# Mutations in an antibody Fv modelled against a Virgisporangium sulfate transporter

A glutamate flanked by arginines on a short stretch of helix was the most distinctive residue of the site examined here. The target was a sulfate transporter from Virgisporangium, possibly just one domain of it, and the binder was an antibody Fv. All structures and outcomes were computed rather than measured, with each mutation's effect inferred from a model of the complex.

Target sequence: MKALQSTVDGELTIVTVAAQNQRLQALLTGDAAVSVDLSGVTEVDTAGLQVLLLAVREAERVGVPLQFHSPSAPVRAVLDLTGLTDEVCSPEMSQA

Starting design: VH: EVQLVESGGGLVQPGGSLRLSCAASGFTFSNHFMSWVRQAPGKGLEWVSVIFDDGSTHYADSVKGRFTISRHNSKNTLYLQMNSLRAEDTAVYYCARVRNDIDVWGQGTTVTVSS VL: DIVMTQSPSFLSASVGDRVTITCRASQGIGRRLAWYQQKPGKAPKLLIYAADYLQSGVPSRFSGSGSGTEFTLTISSLQPEDFATYYCQQNFMFSSLTFGQGTKLEIK

Residues are numbered sequentially along each chain, not by an antibody convention. Each round was built on and compared with the baseline, the best design up to that point.

In the starting model, the light chain lay against the helix bearing target Arg57, Glu60 and Arg61 and reached across to target Asp86, Pro91 and Met93. The heavy chain met the target's N-terminus, its Asp31 and the loop following that helix.

## Round 1: heavy-chain Arg99Leu/light-chain Arg32Thr

Heavy-chain Arg99Leu together with light-chain Arg32Thr was predicted to weaken binding, and the baseline was kept. Arg99, in CDR-H3, had formed a salt bridge with target Asp31 and a hydrogen bond to the backbone of target Gly63. Arg32, in CDR-L1, had paired with target Glu60. The variant could not be placed reliably on the target. Neither leucine nor threonine can form a salt bridge, which plausibly explains the loss, although the cost of each mutation was not separated.

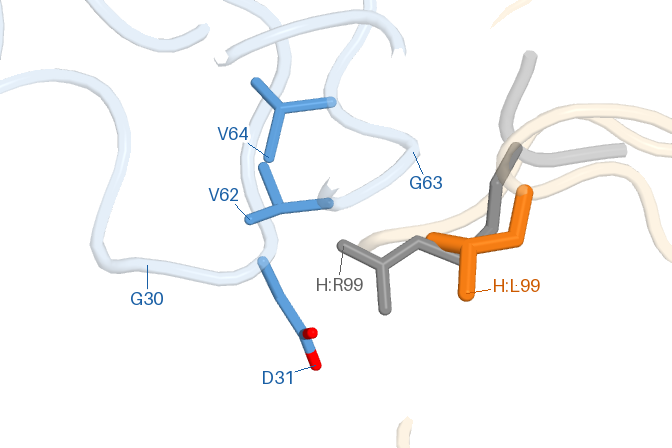
Heavy-chain Arg99Leu, overlaid on the earlier pose near target Asp31 and Gly63, with the old side chain in gray, the new one in orange and target residues in blue. In every panel, a dashed line is a polar contact in that particular model; the discussion ignores those that don't recur across predictions.

## Round 2: heavy-chain Asp101Arg/light-chain Phe94Trp

Combining heavy-chain Asp101Arg with light-chain Phe94Trp gave a better predicted binder, which became the baseline. Asp101, in CDR-H3, had made no consistent contact, whereas the arginine grazed the target from Glu60 to Gly63. In CDR-L3, Phe94 had rested on target Met93, and the larger tryptophan lay against target Pro65 instead.

Heavy-chain Asn100 moved its backbone hydrogen bonding from target Ala59 and Val64 to Glu60, and light-chain Arg32 gained a bond to the backbone of target Glu87. A positive charge near target Glu60 and a broad ring against proline are both reasonable chemistry, but neither mutation could be credited alone.

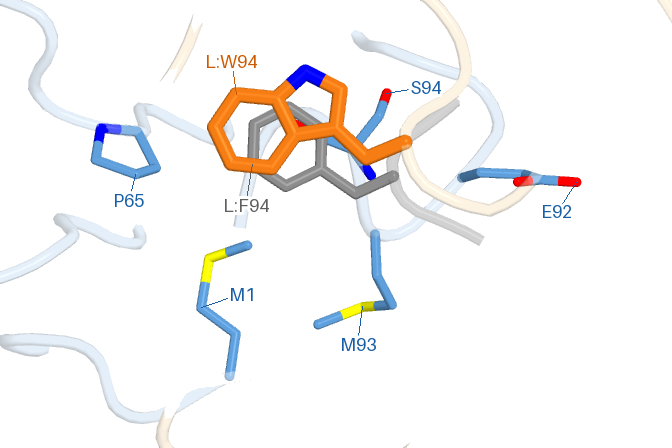
Light-chain Phe94Trp with target Met1, Pro65 and Met93.

## Round 3: heavy-chain Phe33Thr

Heavy-chain Phe33Thr was predicted to be harmful and was discarded. The CDR-H1 phenylalanine had leaned on target Met1, while threonine held no lasting contact. Across the interface, light-chain Arg32 lost its salt bridge with target Glu60, although light-chain Tyr53 gained a hydrogen bond to target Arg57. A small polar side chain was probably unable to replace the aromatic surface offered to the methionine.

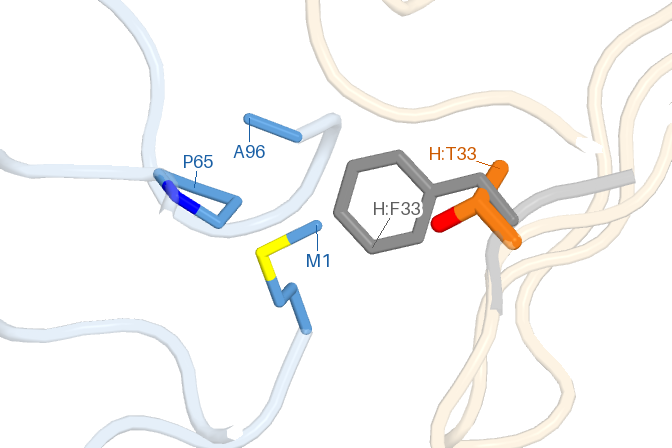
Heavy-chain Phe33Thr with target Met1, Pro65 and Ala96.

## Round 4: light-chain Asn91Tyr

With light-chain Asn91Tyr, the Fv was predicted to bind more tightly, and the mutation was carried forward. The CDR-L3 asparagine had not engaged the target consistently. Tyrosine both lay against target Glu60 and hydrogen-bonded to it, suggesting that its extra reach and terminal hydroxyl suited the carboxylate.

In the heavy chain, Arg101 gained a bond to the backbone of target Glu60, and Asn100 shifted from that backbone to target Val64. Light-chain Tyr49 lost its hold on target Arg61.

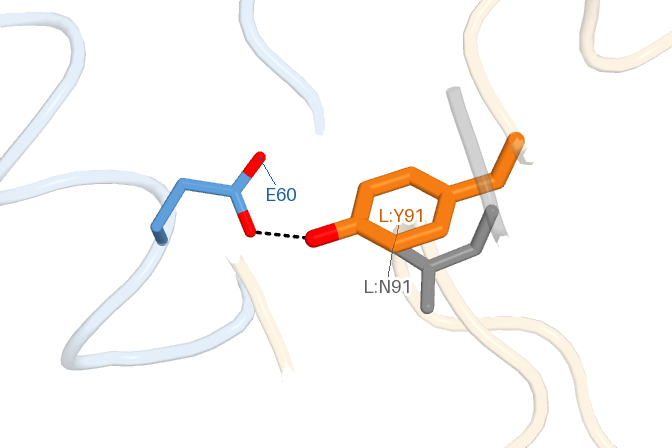
Light-chain Asn91Tyr with target Glu60.

## Round 5: light-chain Arg32Pro/Tyr91Arg

Light-chain Arg32Pro/Tyr91Arg produced a far poorer predicted binder and was not retained. In the baseline, Arg32 hydrogen-bonded to the backbone of target Asp86 and Glu87, while Tyr91 held target Glu60. No dependable arrangement of the complex emerged for the variant.

Proline cannot donate hydrogen bonds and may have distorted CDR-L1. Arginine at position 91 offered a charge complementary to the glutamate but gave up the ring. Either mutation, or both, could have been responsible.

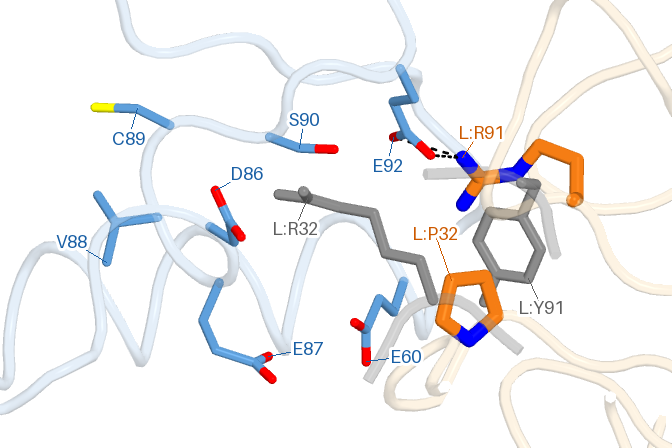
Light-chain Arg32Pro/Tyr91Arg with target Glu60, Asp86 and Glu87.

## Round 6: heavy-chain Asn100Gln

Heavy-chain Asn100Gln was predicted to be harmless but brought no clear gain, so the baseline stood. The CDR-H3 asparagine had bonded to the backbone of target Val64. Glutamine kept that bond, added one to the backbone of target Ala59 and touched target Glu60 and Gly63. However, heavy-chain Arg99 lost its bond to target Gly63, and light-chain Ala50 came away from target Glu60. Either amide appeared able to serve this exposed backbone, with gains and losses roughly cancelling.

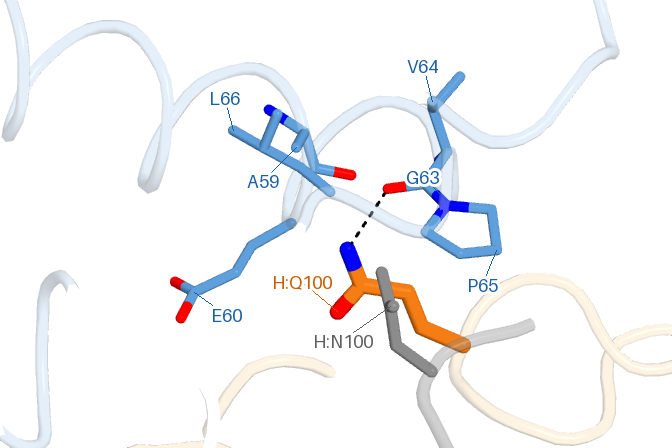
Heavy-chain Asn100Gln with target Ala59, Glu60, Gly63 and Val64.

## Round 7: light-chain Arg31Ile

Predicted binding was essentially unchanged by light-chain Arg31Ile, which was not adopted. The CDR-L1 arginine had rested against target Glu87, whereas isoleucine sat against target Arg57. Light-chain Arg32 lost its bond to the backbone of target Glu87, and light-chain Tyr49 regained one to the backbone of target Arg61. The positive charge at position 31 therefore seemed dispensable.

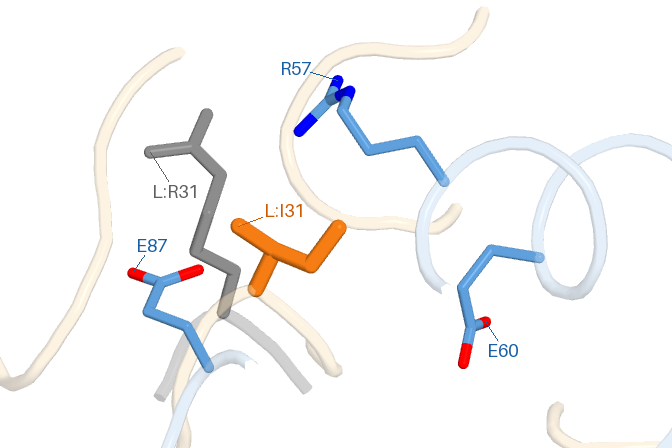
Light-chain Arg31Ile with target Arg57, Glu60 and Glu87.

## Round 8: light-chain Tyr53Glu

Light-chain Tyr53Glu was predicted to strengthen binding and entered the baseline. The CDR-L2 tyrosine had hydrogen-bonded to target Arg57 and lain against both Arg57 and Arg61. Glutamate formed a salt bridge with target Arg57, while light-chain Tyr49 settled against target Glu60 and Arg61. An acidic side chain probably suited this pair of arginines, though the new Tyr49 contacts may also have contributed.

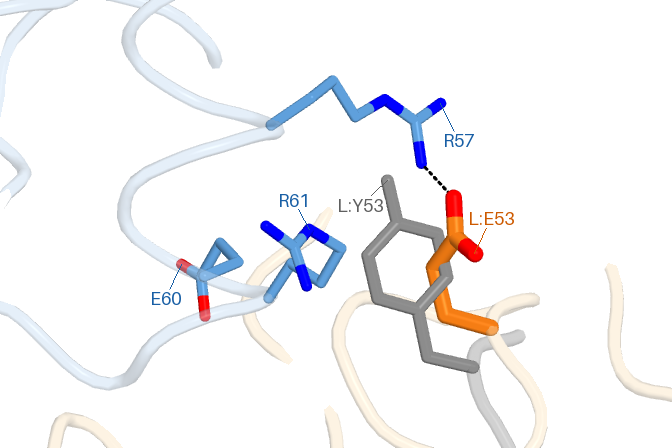
Light-chain Tyr53Glu with target Arg57, Glu60 and Arg61.

## Round 9: light-chain Arg31Trp

The variant carrying light-chain Arg31Trp was predicted to bind more weakly and was set aside. Arg31 had touched target Glu87 while sitting close to the like charge of target Arg57. Tryptophan removed that repulsion, spread over target Val56, Arg57, Glu60 and Glu87, and hydrogen-bonded to Glu87.

These local contacts did not explain the outcome. Elsewhere, heavy-chain Asn100 lost a bond to the backbone of target Ala59, light-chain Tyr49 left target Arg61, and CDR-H1 gained contacts around target Asp31. Since isoleucine had been tolerated, the bulkier ring may have nudged the Fv into a less favorable position.

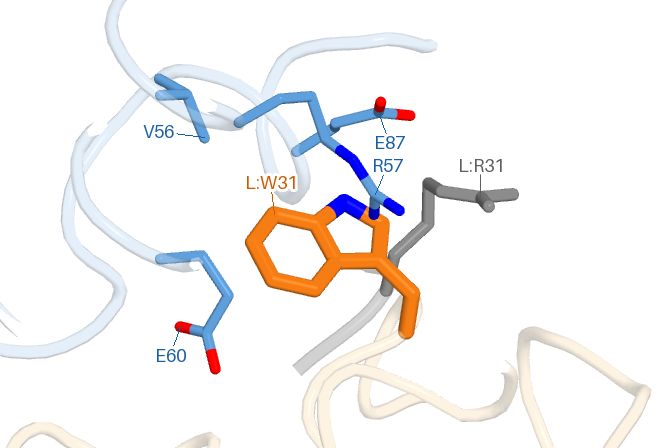
Light-chain Arg31Trp with target Val56, Arg57, Glu60 and Glu87.

## Round 10: light-chain Asp52Ser

Light-chain Asp52Ser was neutral in the prediction, and the baseline was kept. The CDR-L2 aspartate had formed a salt bridge with target Arg57, which serine did not replace with any stable contact. Light-chain Arg31 was also no longer close to that arginine. Relief of this repulsion, or the remaining bridge from light-chain Glu53, may have covered the loss.

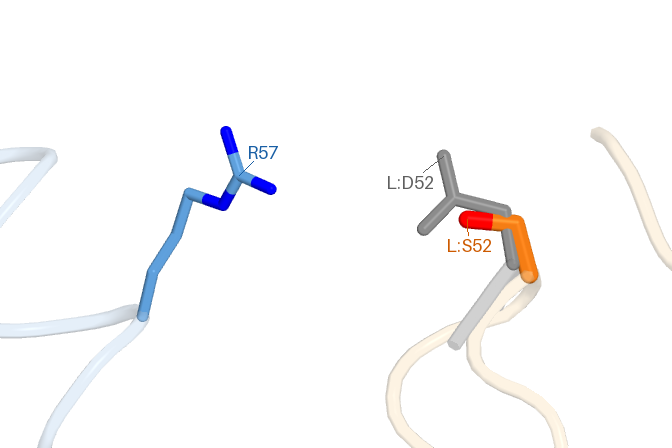
Light-chain Asp52Ser with target Arg57.

## Round 11: light-chain Asp52Ser/Met93Ser

Light-chain Asp52Ser/Met93Ser made no appreciable difference to predicted binding and was not carried forward. Position 52 again lost its salt bridge with target Arg57. In CDR-L3, Met93 had only brushed target Pro91, and serine made no persistent contact. Because Asp52Ser alone had been neutral, the methionine appeared to contribute little.

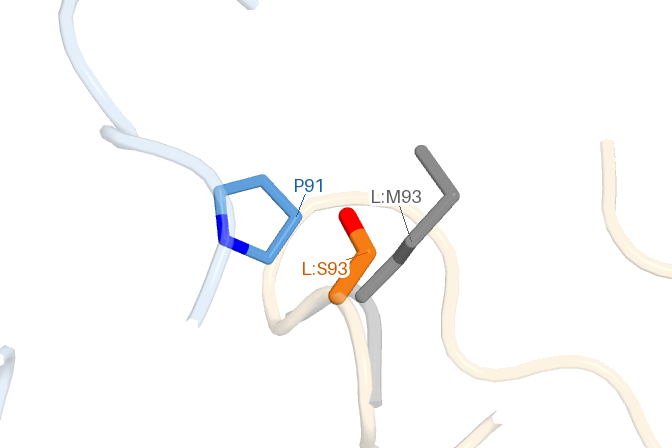
Light-chain Met93Ser with target Pro91.

## Round 12: light-chain Gly30Asp

Light-chain Gly30Asp was predicted to be severely harmful and was rejected. The CDR-L1 glycine had been in marginal contact with target Asp86 and Glu87, and with aspartate there the model found no trustworthy placement for the Fv. A carboxylate beside these acidic residues would be expected to repel them. Crowding or the loss of glycine's backbone flexibility could also have mattered, as no other side chain was tried here.

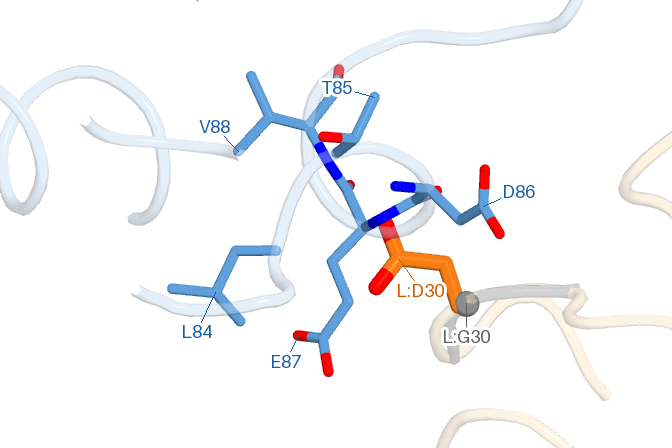
Light-chain Gly30Asp, overlaid on the earlier pose near target Thr85, Asp86 and Glu87.

## Round 13: light-chain Met93Ser/Ser95Gly

Light-chain Met93Ser/Ser95Gly was predicted to bind about as well as the baseline, which remained in place. Serine at position 93 skimmed target Pro91, as methionine had, and also target Met93. Ser95 had lacked a regular contact, and glycine only just reached target Met93. Heavy-chain Phe52 and light-chain Trp94 also gained contact with that target methionine, but this edge of the interface seemed to offer little reward.

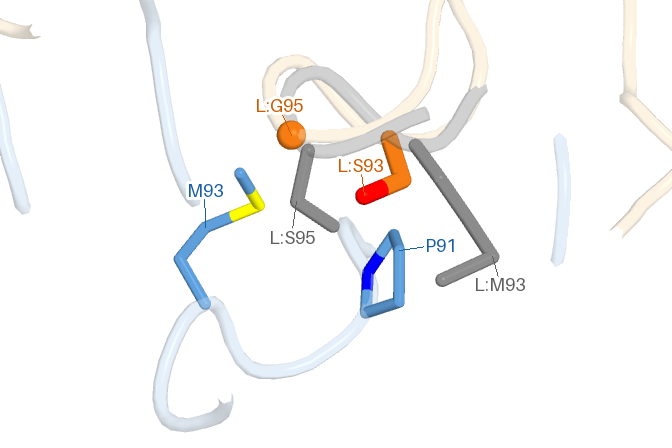
Light-chain Met93Ser/Ser95Gly with target Pro91 and Met93.

## Round 14: light-chain Asp52Ser/Ser95Gly

Pairing the light-chain mutations Asp52Ser/Ser95Gly left predicted binding much as it was, and neither was kept. Gly95 again grazed target Met93, while heavy-chain Phe52 met that residue and light-chain Trp94 met both it and target Leu66. This time the salt bridges to target Arg57 from light-chain positions 52 and 53 both disappeared, as did the nearby like charge of light-chain Arg31. The new nonpolar contacts may have compensated, but the result cautioned against treating either bridge as essential.

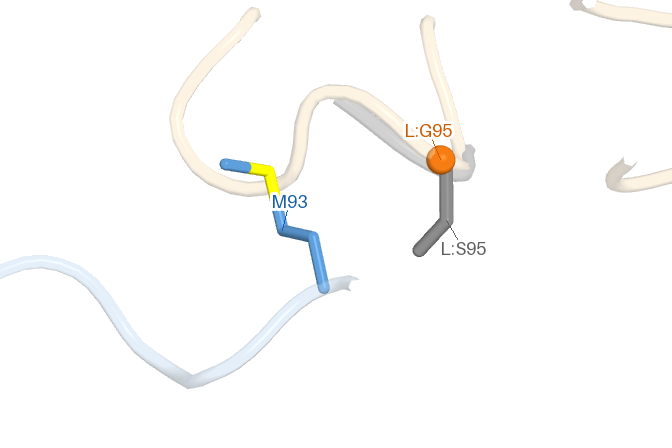
Light-chain Ser95Gly with target Met93.

## Round 15: light-chain Tyr49Arg

Light-chain Tyr49Arg yielded a poorer predicted binder, so tyrosine was retained. This framework residue had lain against target Glu60 and Arg61. Arginine exchanged those contacts for a hydrogen bond to the backbone of target Glu60, and heavy-chain Arg101 lost its salt bridge with the same glutamate. The flat ring probably fitted the helix better than another positive charge near target Arg61 and heavy-chain Arg101.

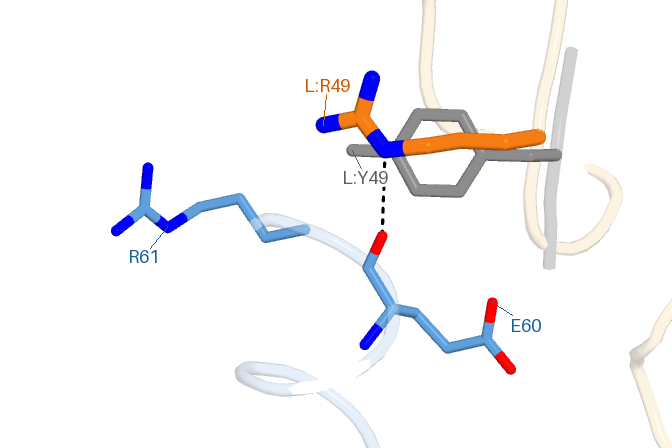
Light-chain Tyr49Arg with target Glu60 and Arg61.

## The final design

The best design overall was the baseline established in round 8, carrying heavy-chain Asp101Arg and light-chain Tyr53Glu/Asn91Tyr/Phe94Trp. It was a far better predicted binder than the starting Fv, and its interface was modelled with confidence.

Final design: VH: EVQLVESGGGLVQPGGSLRLSCAASGFTFSNHFMSWVRQAPGKGLEWVSVIFDDGSTHYADSVKGRFTISRHNSKNTLYLQMNSLRAEDTAVYYCARVRNRIDVWGQGTTVTVSS VL: DIVMTQSPSFLSASVGDRVTITCRASQGIGRRLAWYQQKPGKAPKLLIYAADELQSGVPSRFSGSGSGTEFTLTISSLQPEDFATYYCQQYFMWSSLTFGQGTKLEIK

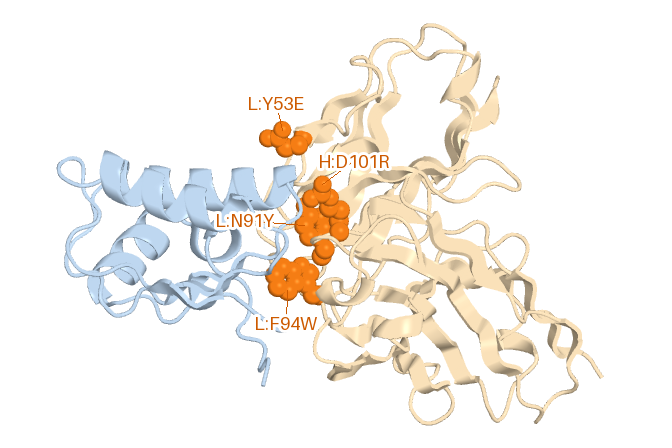
The whole final complex, with the target in pale blue, the binder in pale orange and the side chains that differ from the start as orange spheres.

## What the predictions favored at this site

Target Glu60 was the center of the modelled interface. The predictions favored surrounding it with tyrosines at light-chain positions 49 and 91, the latter supplying a hydrogen bond. Heavy-chain Arg101 added a salt bridge, although it was introduced only alongside light-chain Trp94. Near target Arg57, glutamate was preferred to tyrosine at light-chain position 53, while the neighboring Asp52 was optional.

At the target's N-terminus, the predictions favored an aromatic side chain at heavy-chain position 33 against Met1, which light-chain Trp94 also touched along with target Pro65. The backbone of target Ala59 and Val64 accepted either amide at heavy-chain position 100. Heavy-chain Arg99, paired with target Asp31, and light-chain Arg32, bonded to the backbone of target Glu87, appeared worth keeping, though each was replaced only in a double mutant. Light-chain positions 93 and 95 tolerated smaller residues.

The predictions disfavored threonine at heavy-chain position 33 and, in the light chain, tryptophan at position 31 and arginine at position 49. The most strongly disfavored single mutation placed an aspartate at light-chain position 30, facing target Asp86 and Glu87, where glycine remained the safer choice.